The binder covers a helical face of its target, a bacterial four helix bundle protein, where tyrosines and aliphatic side chains lie alongside small residues and a scattering of charges. The binder itself is a helical minibinder of 68 residues.

Target sequence: MGEEKENIIVDKSYAFALRVIKLYKYLTLEQREFVLAKQLLRSGTSIGANVEEAIAASSKADFVHKLNIAAKEARETSYWLRLLKDSQYIPENAFDSIHEDCLEIRKIISKILITMKSNS

Starting binder: MTAAEKLKEYFKENPEFEEEFERVARENGSGFDIDDPDDLGSIIFAAVIMIDQGYSDDEIIEFFKSLQ

Predicted starting complex, target first:
């Protein structure tokens, strides 16, 4: 059960990072937007990077710490995506799609962290 | 296997890519700080995703050059 959620967050954060990489390419190559795109790339790929480090953690405290970082990065990513939509660099339908993925990742991480607190 | 371990193994098989990747990653501009372990981790993770997805070495290098 806990392994199933850990598998899900690993897969979803990897898929999300790939979408962020593709969006970065669109922003820089077609929209010539580099400033927000770099911020999005950093925070958006950091989610999965920290999830991977959490899975590799040797202690419960390190696991929780890395997931808290991933959650923070997901909130920051949501902010950059909203700015890109509101500044009209990405269409609303593309924003809705990728932003919903970001919100789902936030929800899954929150559920894992709540479970970890219940078991401490 | 972590992204860092996967990339290290890829470098062993692709030493010219390693040389170019490390040079380009050190030249990255705003948005990433290679001396920040979290930013370095994000760079490594992104590179490994692109390798997994079948991007060529040149495509990956060009992607990271665009961050400058």
């Amino acid at each position: 059960m806990g392994e199933e959620k850990e598998n899900i967050i690993v897969d979803k954060s990897y898929a999300f990072a790939l979408r962020v990489i593709k969006l970065y390419k669109y922003l820089t190559l077609e929209q010539r937007e580099f400033v927000l795109a770099k911020q999005l790339l950093r925070s958006g790929t950091s989610i999965g990077a920290n999830v991977e480090e959490a899975i590799a953690a040797s202690s419960k405290a390190d696991f929780v710490h890395k997931l808290n970082i991933a959650a923070k990065e997901a909130r920051e990513t949501s902010y950059w995506l909203r700015l890109l939509k509101d500044s009209q660099y990405i269409p609303e339908n593309a924003f809705d799609s990728i932003h919903e993925d970001c919100l789902e990742i936030r929800k899954i991480i929150s559920k894992i962290l709540i479970t970890m607190k219940s078991n401490s | 296997m972590t992204a860092a371990e996967k990339l290290k193994e890829y470098f062993k098989e692709n030493p010219e890519f390693e040389e170019e990747f490390e040079r380009v990653a050190r030249e990255n501009g705003s948005g990433f700080d290679i001396d920040d372990p979290d930013d370095l981790g994000s760079i490594i993770f992104a590179a490994v995703i692109m390798i997994d997805q079948g991007y060529s070495d040149d495509e990956i290098i060009e992607f990271f050059k665009s961050l400058q």

All the structures here, and the effect of every mutation, are inferred from computer predictions rather than measured.

At the outset, the binder's third helix lays F45 and I49 against the target around Y14 and A17, while its fourth brings F63 and L67 up to target Y24 and L41. Binder D39 forms a salt bridge with target R42. Each trial mutates the reference, meaning the best binder so far, and is judged against it.

The first trial changes I to V at position 49, and the variant's predicted engagement with the target intensifies. Valine, one carbon smaller, gives up target A17 but stays against Y14, L18 and I21. Meanwhile binder A46 comes to rest on target T45, and binder Q53 gains a hydrogen bond to target Y14. The smaller side chain may let the third helix seat more closely. This variant becomes the reference.

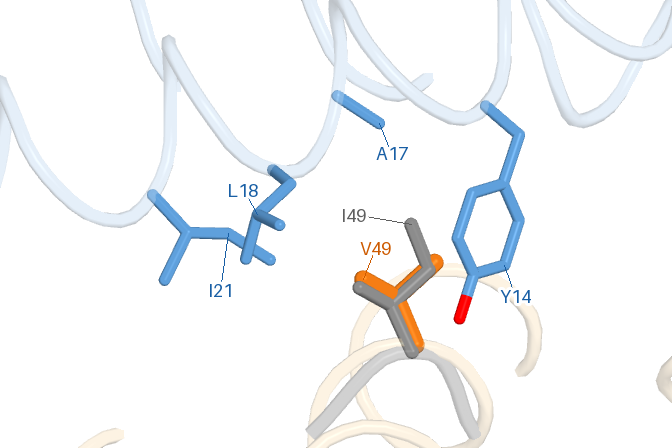
I to V at position 49, with the old side chain in gray, the new one in orange, and target Y14, A17, L18 and I21 in blue. The close-ups each come from a single predicted structure, whose polar contacts are dashed; the discussion ignores those that don't recur across predictions.

Under A to F at position 46 together with L to E at position 67, modelled binding is far worse. In the reference, A46 meets target T45, and L67 lies on target Y24 and L41; the variant cannot be placed with confidence. A ring may crowd the first site, or a carboxylate may suit the greasy second one poorly, but the effects cannot be separated.

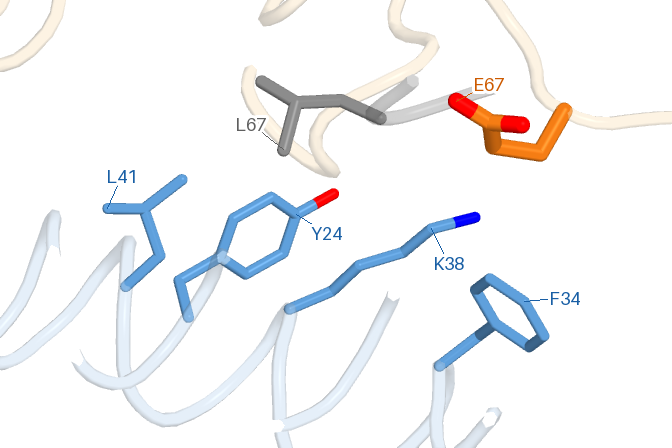
L to E at position 67, superposed on the reference pose, with target Y24, F34, K38 and L41.

Incorporating M to V at position 50 is expected to reduce affinity sharply. From the third helix, M50 reaches target I21, and with valine no reliable complex emerges. A short, branched side chain probably cannot span the same distance.

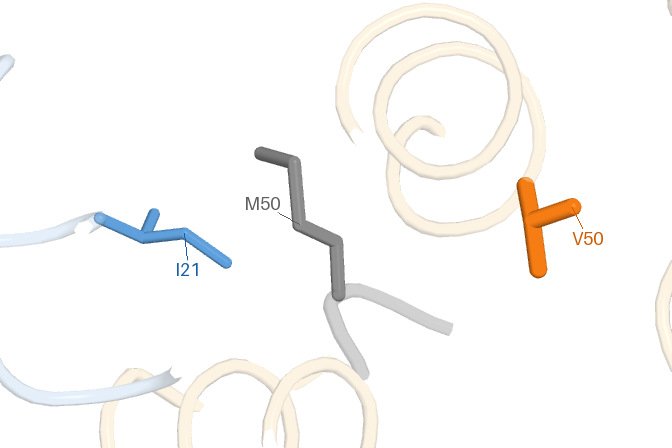
M to V at position 50, overlaid on the reference pose beside target I21.

Changing F to M at position 45 and S to W at position 66 is predicted to leave the binder much less able to bind. F45 normally covers target Y14, A17, G48, A49 and E52, while S66, in the fourth helix, hydrogen bonds to target Y24. The variant has no convincing placement, which could reflect the lost ring, the bulky indole or both.

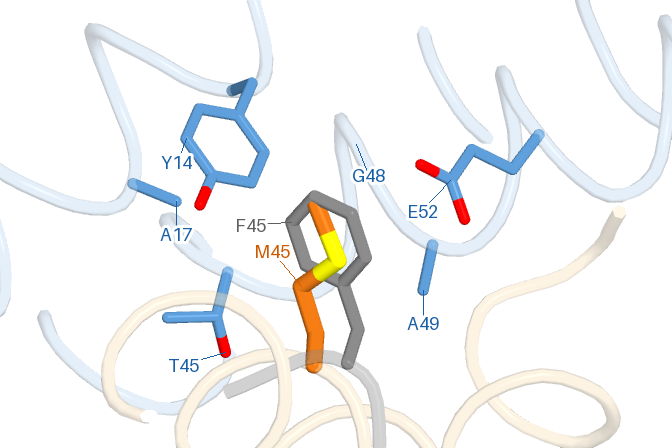
F to M at position 45, with target Y14, A17, T45, G48, A49 and E52.

With V to M at position 49, computed engagement fades drastically. Valine's fit against target Y14, L18 and I21 gives way to an uncertain pose. Since isoleucine also fares less well than valine, room for a longer side chain seems limited.

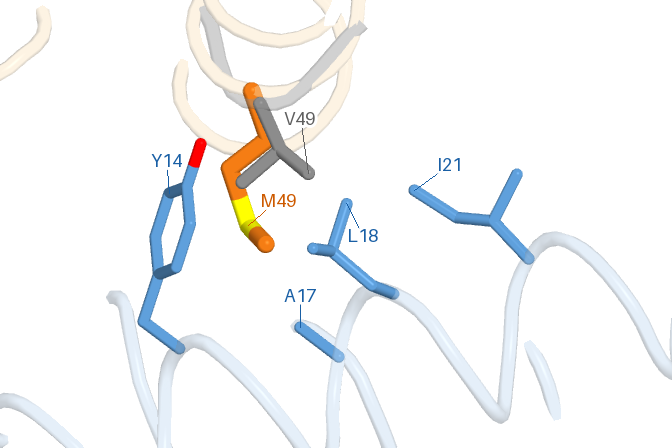
V to M at position 49, among target Y14, A17, L18 and I21.

Under F to R at position 45, predicted binding is far worse, and no dependable arrangement remains. Target A17, G48 and A49 offer a low, nonpolar floor suited to a flat ring. Arginine would presumably pay heavily to bury its charge there, even with target E52 nearby.

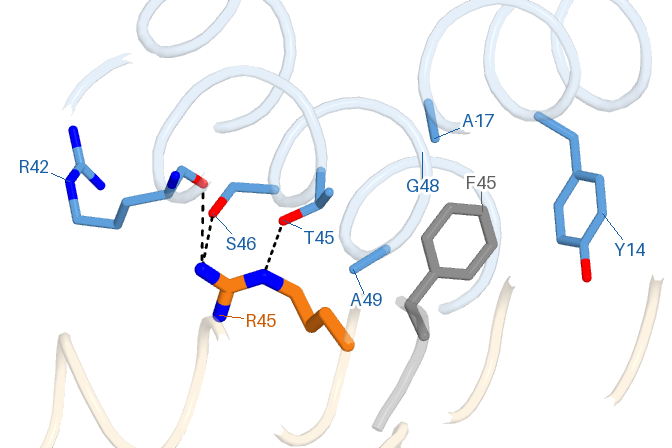
F to R at position 45, with target Y14, A17, R42, T45, S46, G48 and A49.

Incorporating V to A at position 49 greatly reduces predicted affinity. The binder no longer settles clearly on the target, perhaps because a methyl group cannot fill the space between target Y14, L18 and I21. The preference here looks like one for valine's particular size.

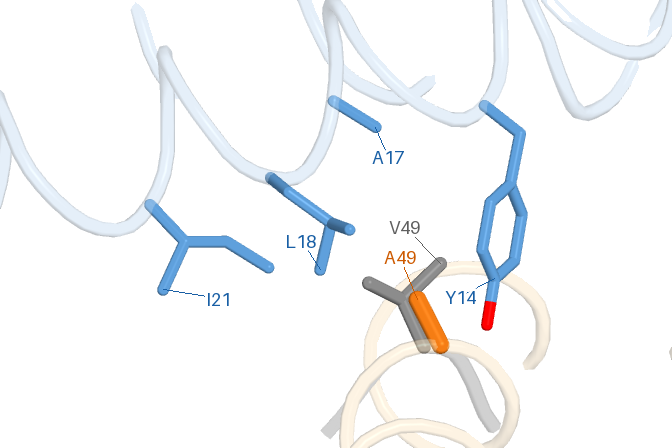
V to A at position 49, facing target Y14, A17, L18 and I21.

A change of D to E at position 52 is expected to leave the binder about as able to bind as before. From the third helix, either carboxylate hydrogen bonds to target Y14, so the extra methylene appears to be accommodated without benefit. The reference keeps aspartate.

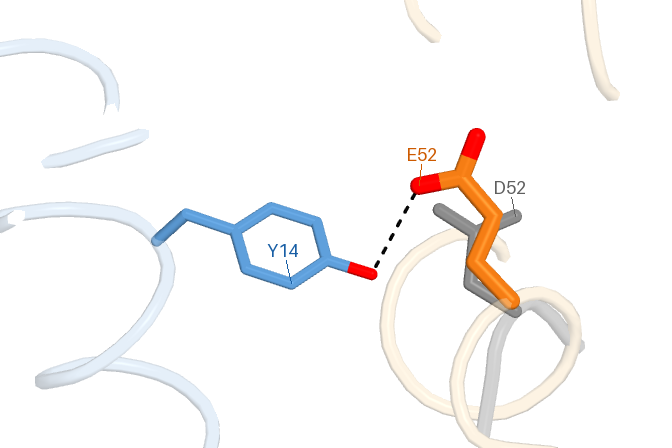
D to E at position 52, next to target Y14.

With F to M at position 32 and F to Q at position 63, modelled engagement falls away steeply. F32 extends from a loop onto target L41 and R42, and F63 nestles among target I21, Y24, K25 and L41. Without these rings the docking is unresolved. Lost hydrophobic packing is a plausible cause, though neither mutation can be singled out.

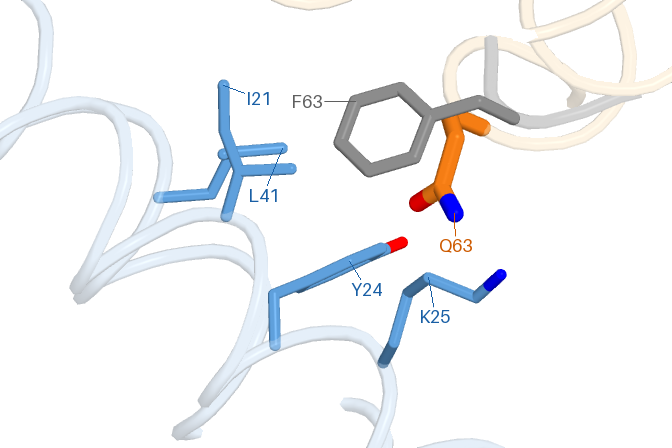
F to Q at position 63, with target I21, Y24, K25 and L41.

Under F to L at both positions 45 and 63, computed binding is far worse. The reference spreads these rings over the patches around target A17 and Y24, respectively, whereas the double mutant finds no trustworthy pose. Leucine is still hydrophobic, so size or flatness probably matters at one site at least.

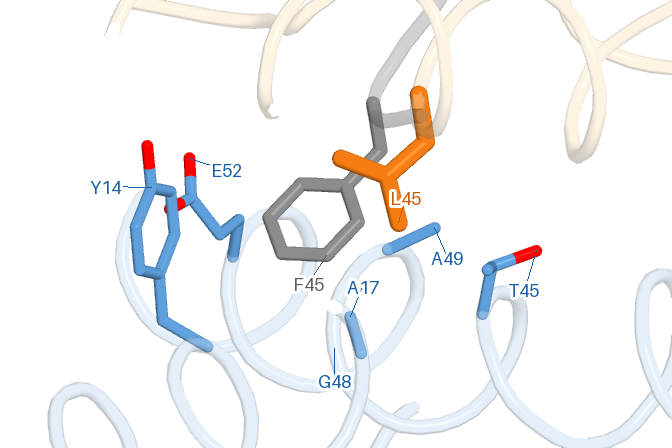
F to L at position 45, with target Y14, A17, T45, G48, A49 and E52.

Incorporating D to A at position 52 is predicted to cut affinity severely. Alanine cannot make the side-chain hydrogen bond to target Y14, and the complex becomes ill defined. Given that glutamate is tolerated, this position seems to need an acceptor for the tyrosine hydroxyl, or possibly the negative charge itself.

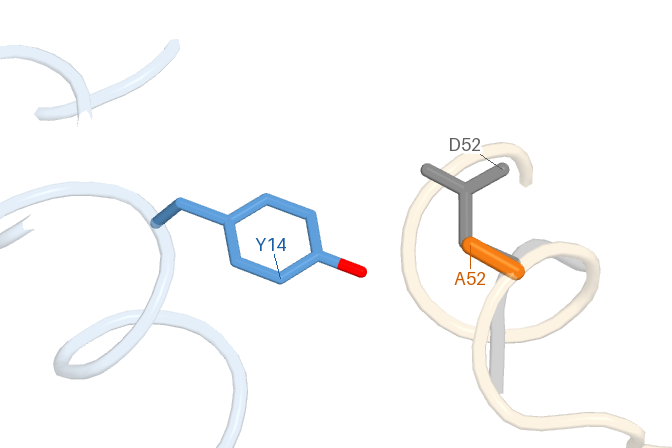
D to A at position 52, beside target Y14.

Changing D to N at position 38 is expected to leave the binder better able to bind. The aspartate, in the third helix, only grazes target K66, whereas asparagine hydrogen bonds to target S46, N50 and E73. An amide can donate as well as accept, and it likely avoids a repulsion between the aspartate and target E73. N38 joins V49 in the reference.

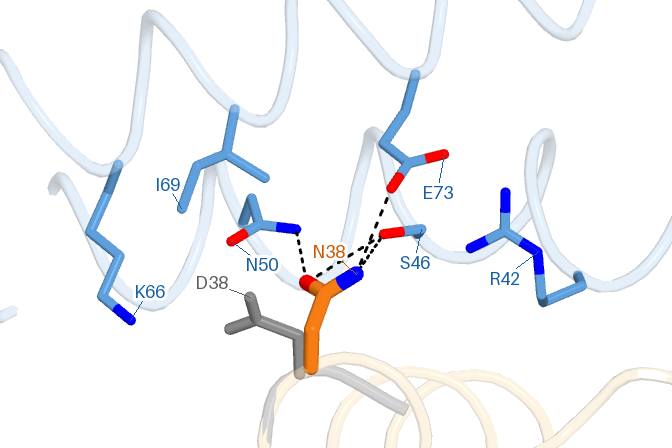
D to N at position 38, with target R42, S46, N50, K66, I69 and E73.

With G to E at position 31, predicted engagement fades badly. This loop glycine merely brushes target R42, so its contacts do not explain why the variant lacks a credible pose. The loop may need a backbone conformation that glycine adopts more easily.

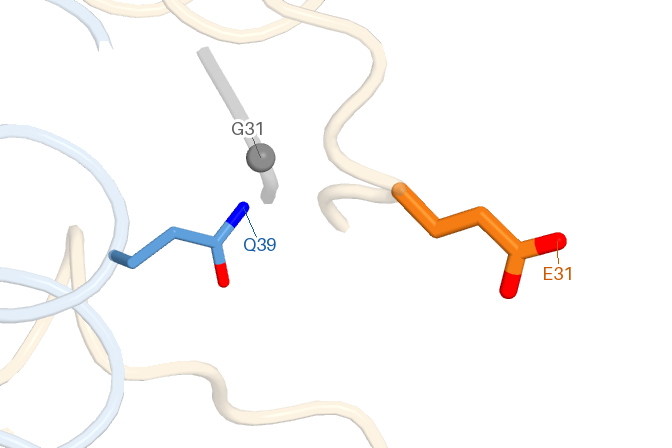
G to E at position 31, superposed on the reference pose near target Q39.

Under A to S at position 3 and S to A at position 42, modelled binding is better. In the first helix, S3 keeps the backbone hydrogen bond to target E52 and adds one through its hydroxyl. In the third, A42 rests on target S46 as the serine did, and alanine generally favors a helix. Either mutation or both could be responsible, and both pass into the reference.

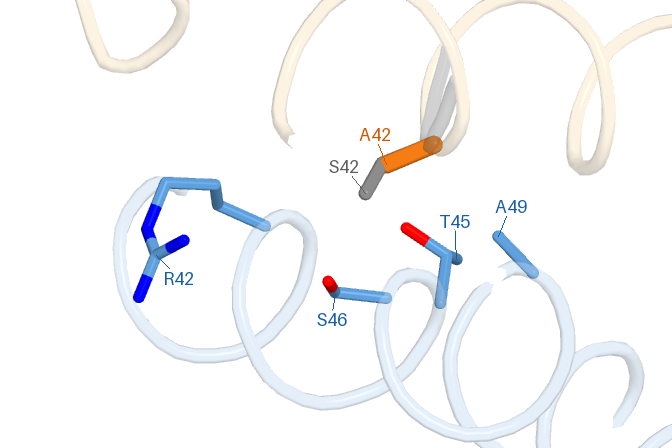
S to A at position 42, with target R42, T45, S46 and A49.

Incorporating F to L at position 45, this time alone, reduces computed affinity. Leucine holds on to target Y14, G48 and A49 but loses A17 and E52. Binder A42 now touches target T45 in place of binder A46, and the hydrogen bonds from binder N38 to target S46 and from binder Q53 to target Y14 disappear. The ring thus seems to help position the whole helix. The loss is milder than for the double leucine variant, but the reference has changed since then, so the difference cannot be assigned to position 63.

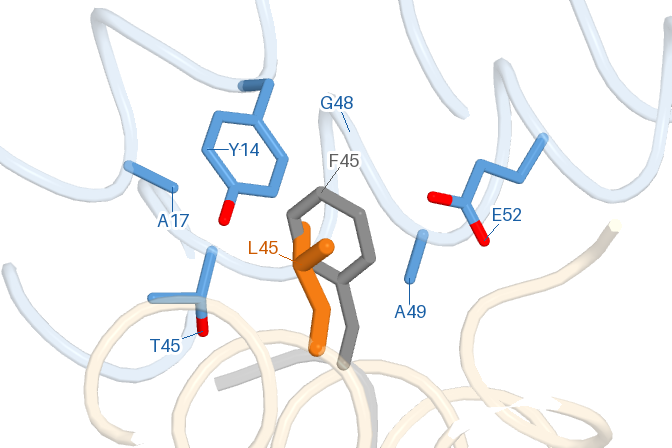
F to L at position 45, set against target Y14, A17, T45, G48, A49 and E52.

A change of L to M at position 67 is predicted to leave the binder about equally able to bind. Leucine lies on target Y24 and L41, with a backbone hydrogen bond to target K38, while methionine makes no persistent contact. Those interactions near the binder's end appear dispensable, although the reference retains leucine.

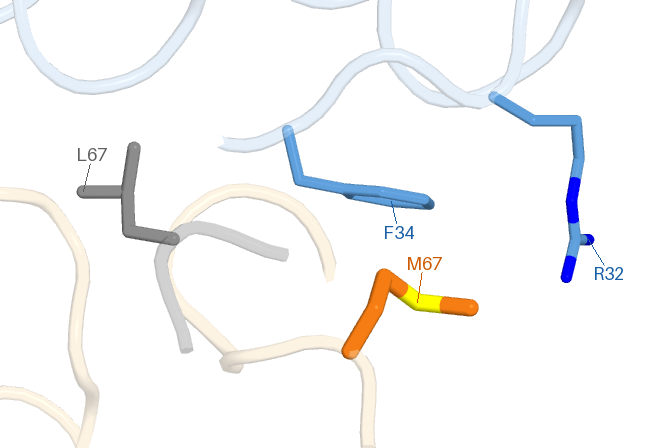
L to M at position 67, with the earlier binder overlaid on the new pose and target R32 and F34 shown.

With S to E at position 30 and F to R at position 45, expected engagement drops steeply. S30, in a loop, only skims target K38, while F45 covers the patch around target G48; the variant has no well-defined position. Arginine alone was very damaging in an earlier reference and may suffice here, leaving the glutamate's effect unknown.

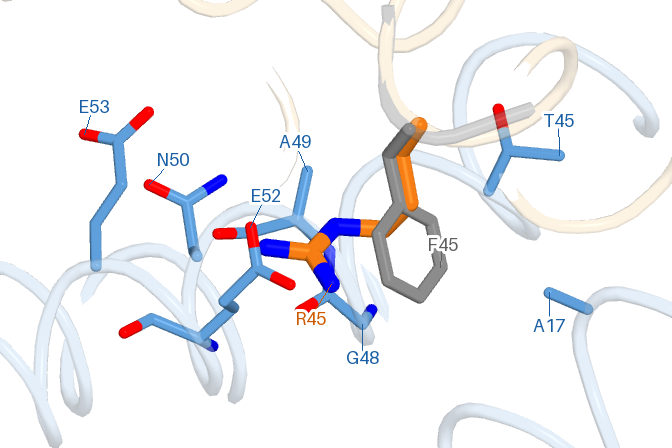
F to R at position 45, superposed on the reference pose, with target A17, T45, G48, A49, N50, E52 and E53.

Under F to H at position 63 and L to K at position 67, predicted binding is far worse. Both original side chains lie against target Y24 and L41, and their replacements yield no secure docking. Histidine is more polar than phenylalanine, and lysine would bring positive charge near target K38, so either could contribute.

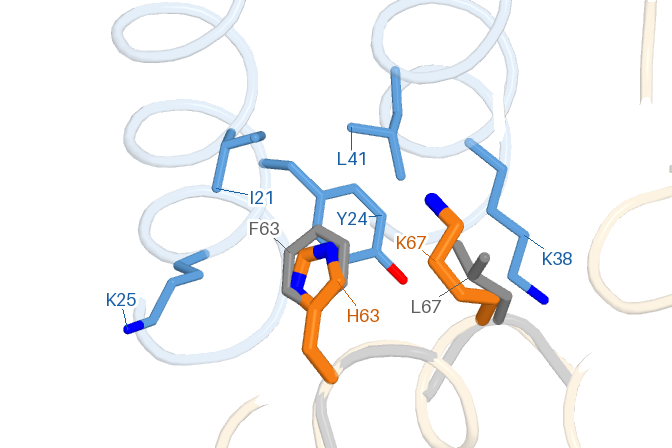
F to H at position 63 and L to K at position 67, overlaid on the reference pose, with target I21, Y24, K25, K38 and L41.

The best design overall carries A to S at position 3, D to N at position 38, S to A at position 42 and I to V at position 49. Its predicted binding is far better than that of the starting binder, and its interface is modelled with confidence.

Final binder: MTSAEKLKEYFKENPEFEEEFERVARENGSGFDIDDPNDLGAIIFAAVVMIDQGYSDDEIIEFFKSLQ

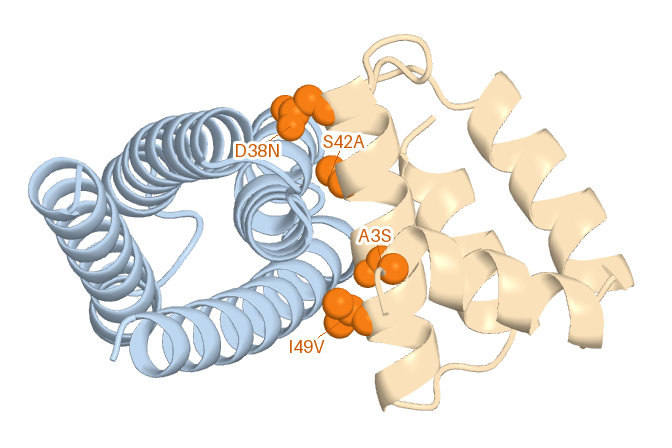
The whole final complex, with the target in pale blue, the binder in pale orange and the side chains that differ from the start as orange spheres.

Against this target, the predictions favor a closely fitted third helix. They prefer phenylalanine at binder position 45, over target A17, G48 and A49; valine at 49, rather than the larger or smaller residues tried; and methionine at 50, reaching target I21. Polar partners flank that core: an amide at 38 for target S46, N50 and E73, and a carboxylate of either length at 52 for target Y14. Serine at 3 and alanine at 42 are favored as a pair.

The best design also keeps binder F32 and F63 on the surface around target L41 and a small A46 against target T45, although these are only ever changed alongside other mutations. The salt bridge from binder D39 to target R42 goes untested, and position 67 accepts leucine or methionine. What the predictions advise against is shrinking or charging position 45, resizing the valine at 49, putting valine at 50, stripping the carboxylate from 52, placing glutamate at 31 and, more tentatively, making the fourth helix's hydrophobic face polar.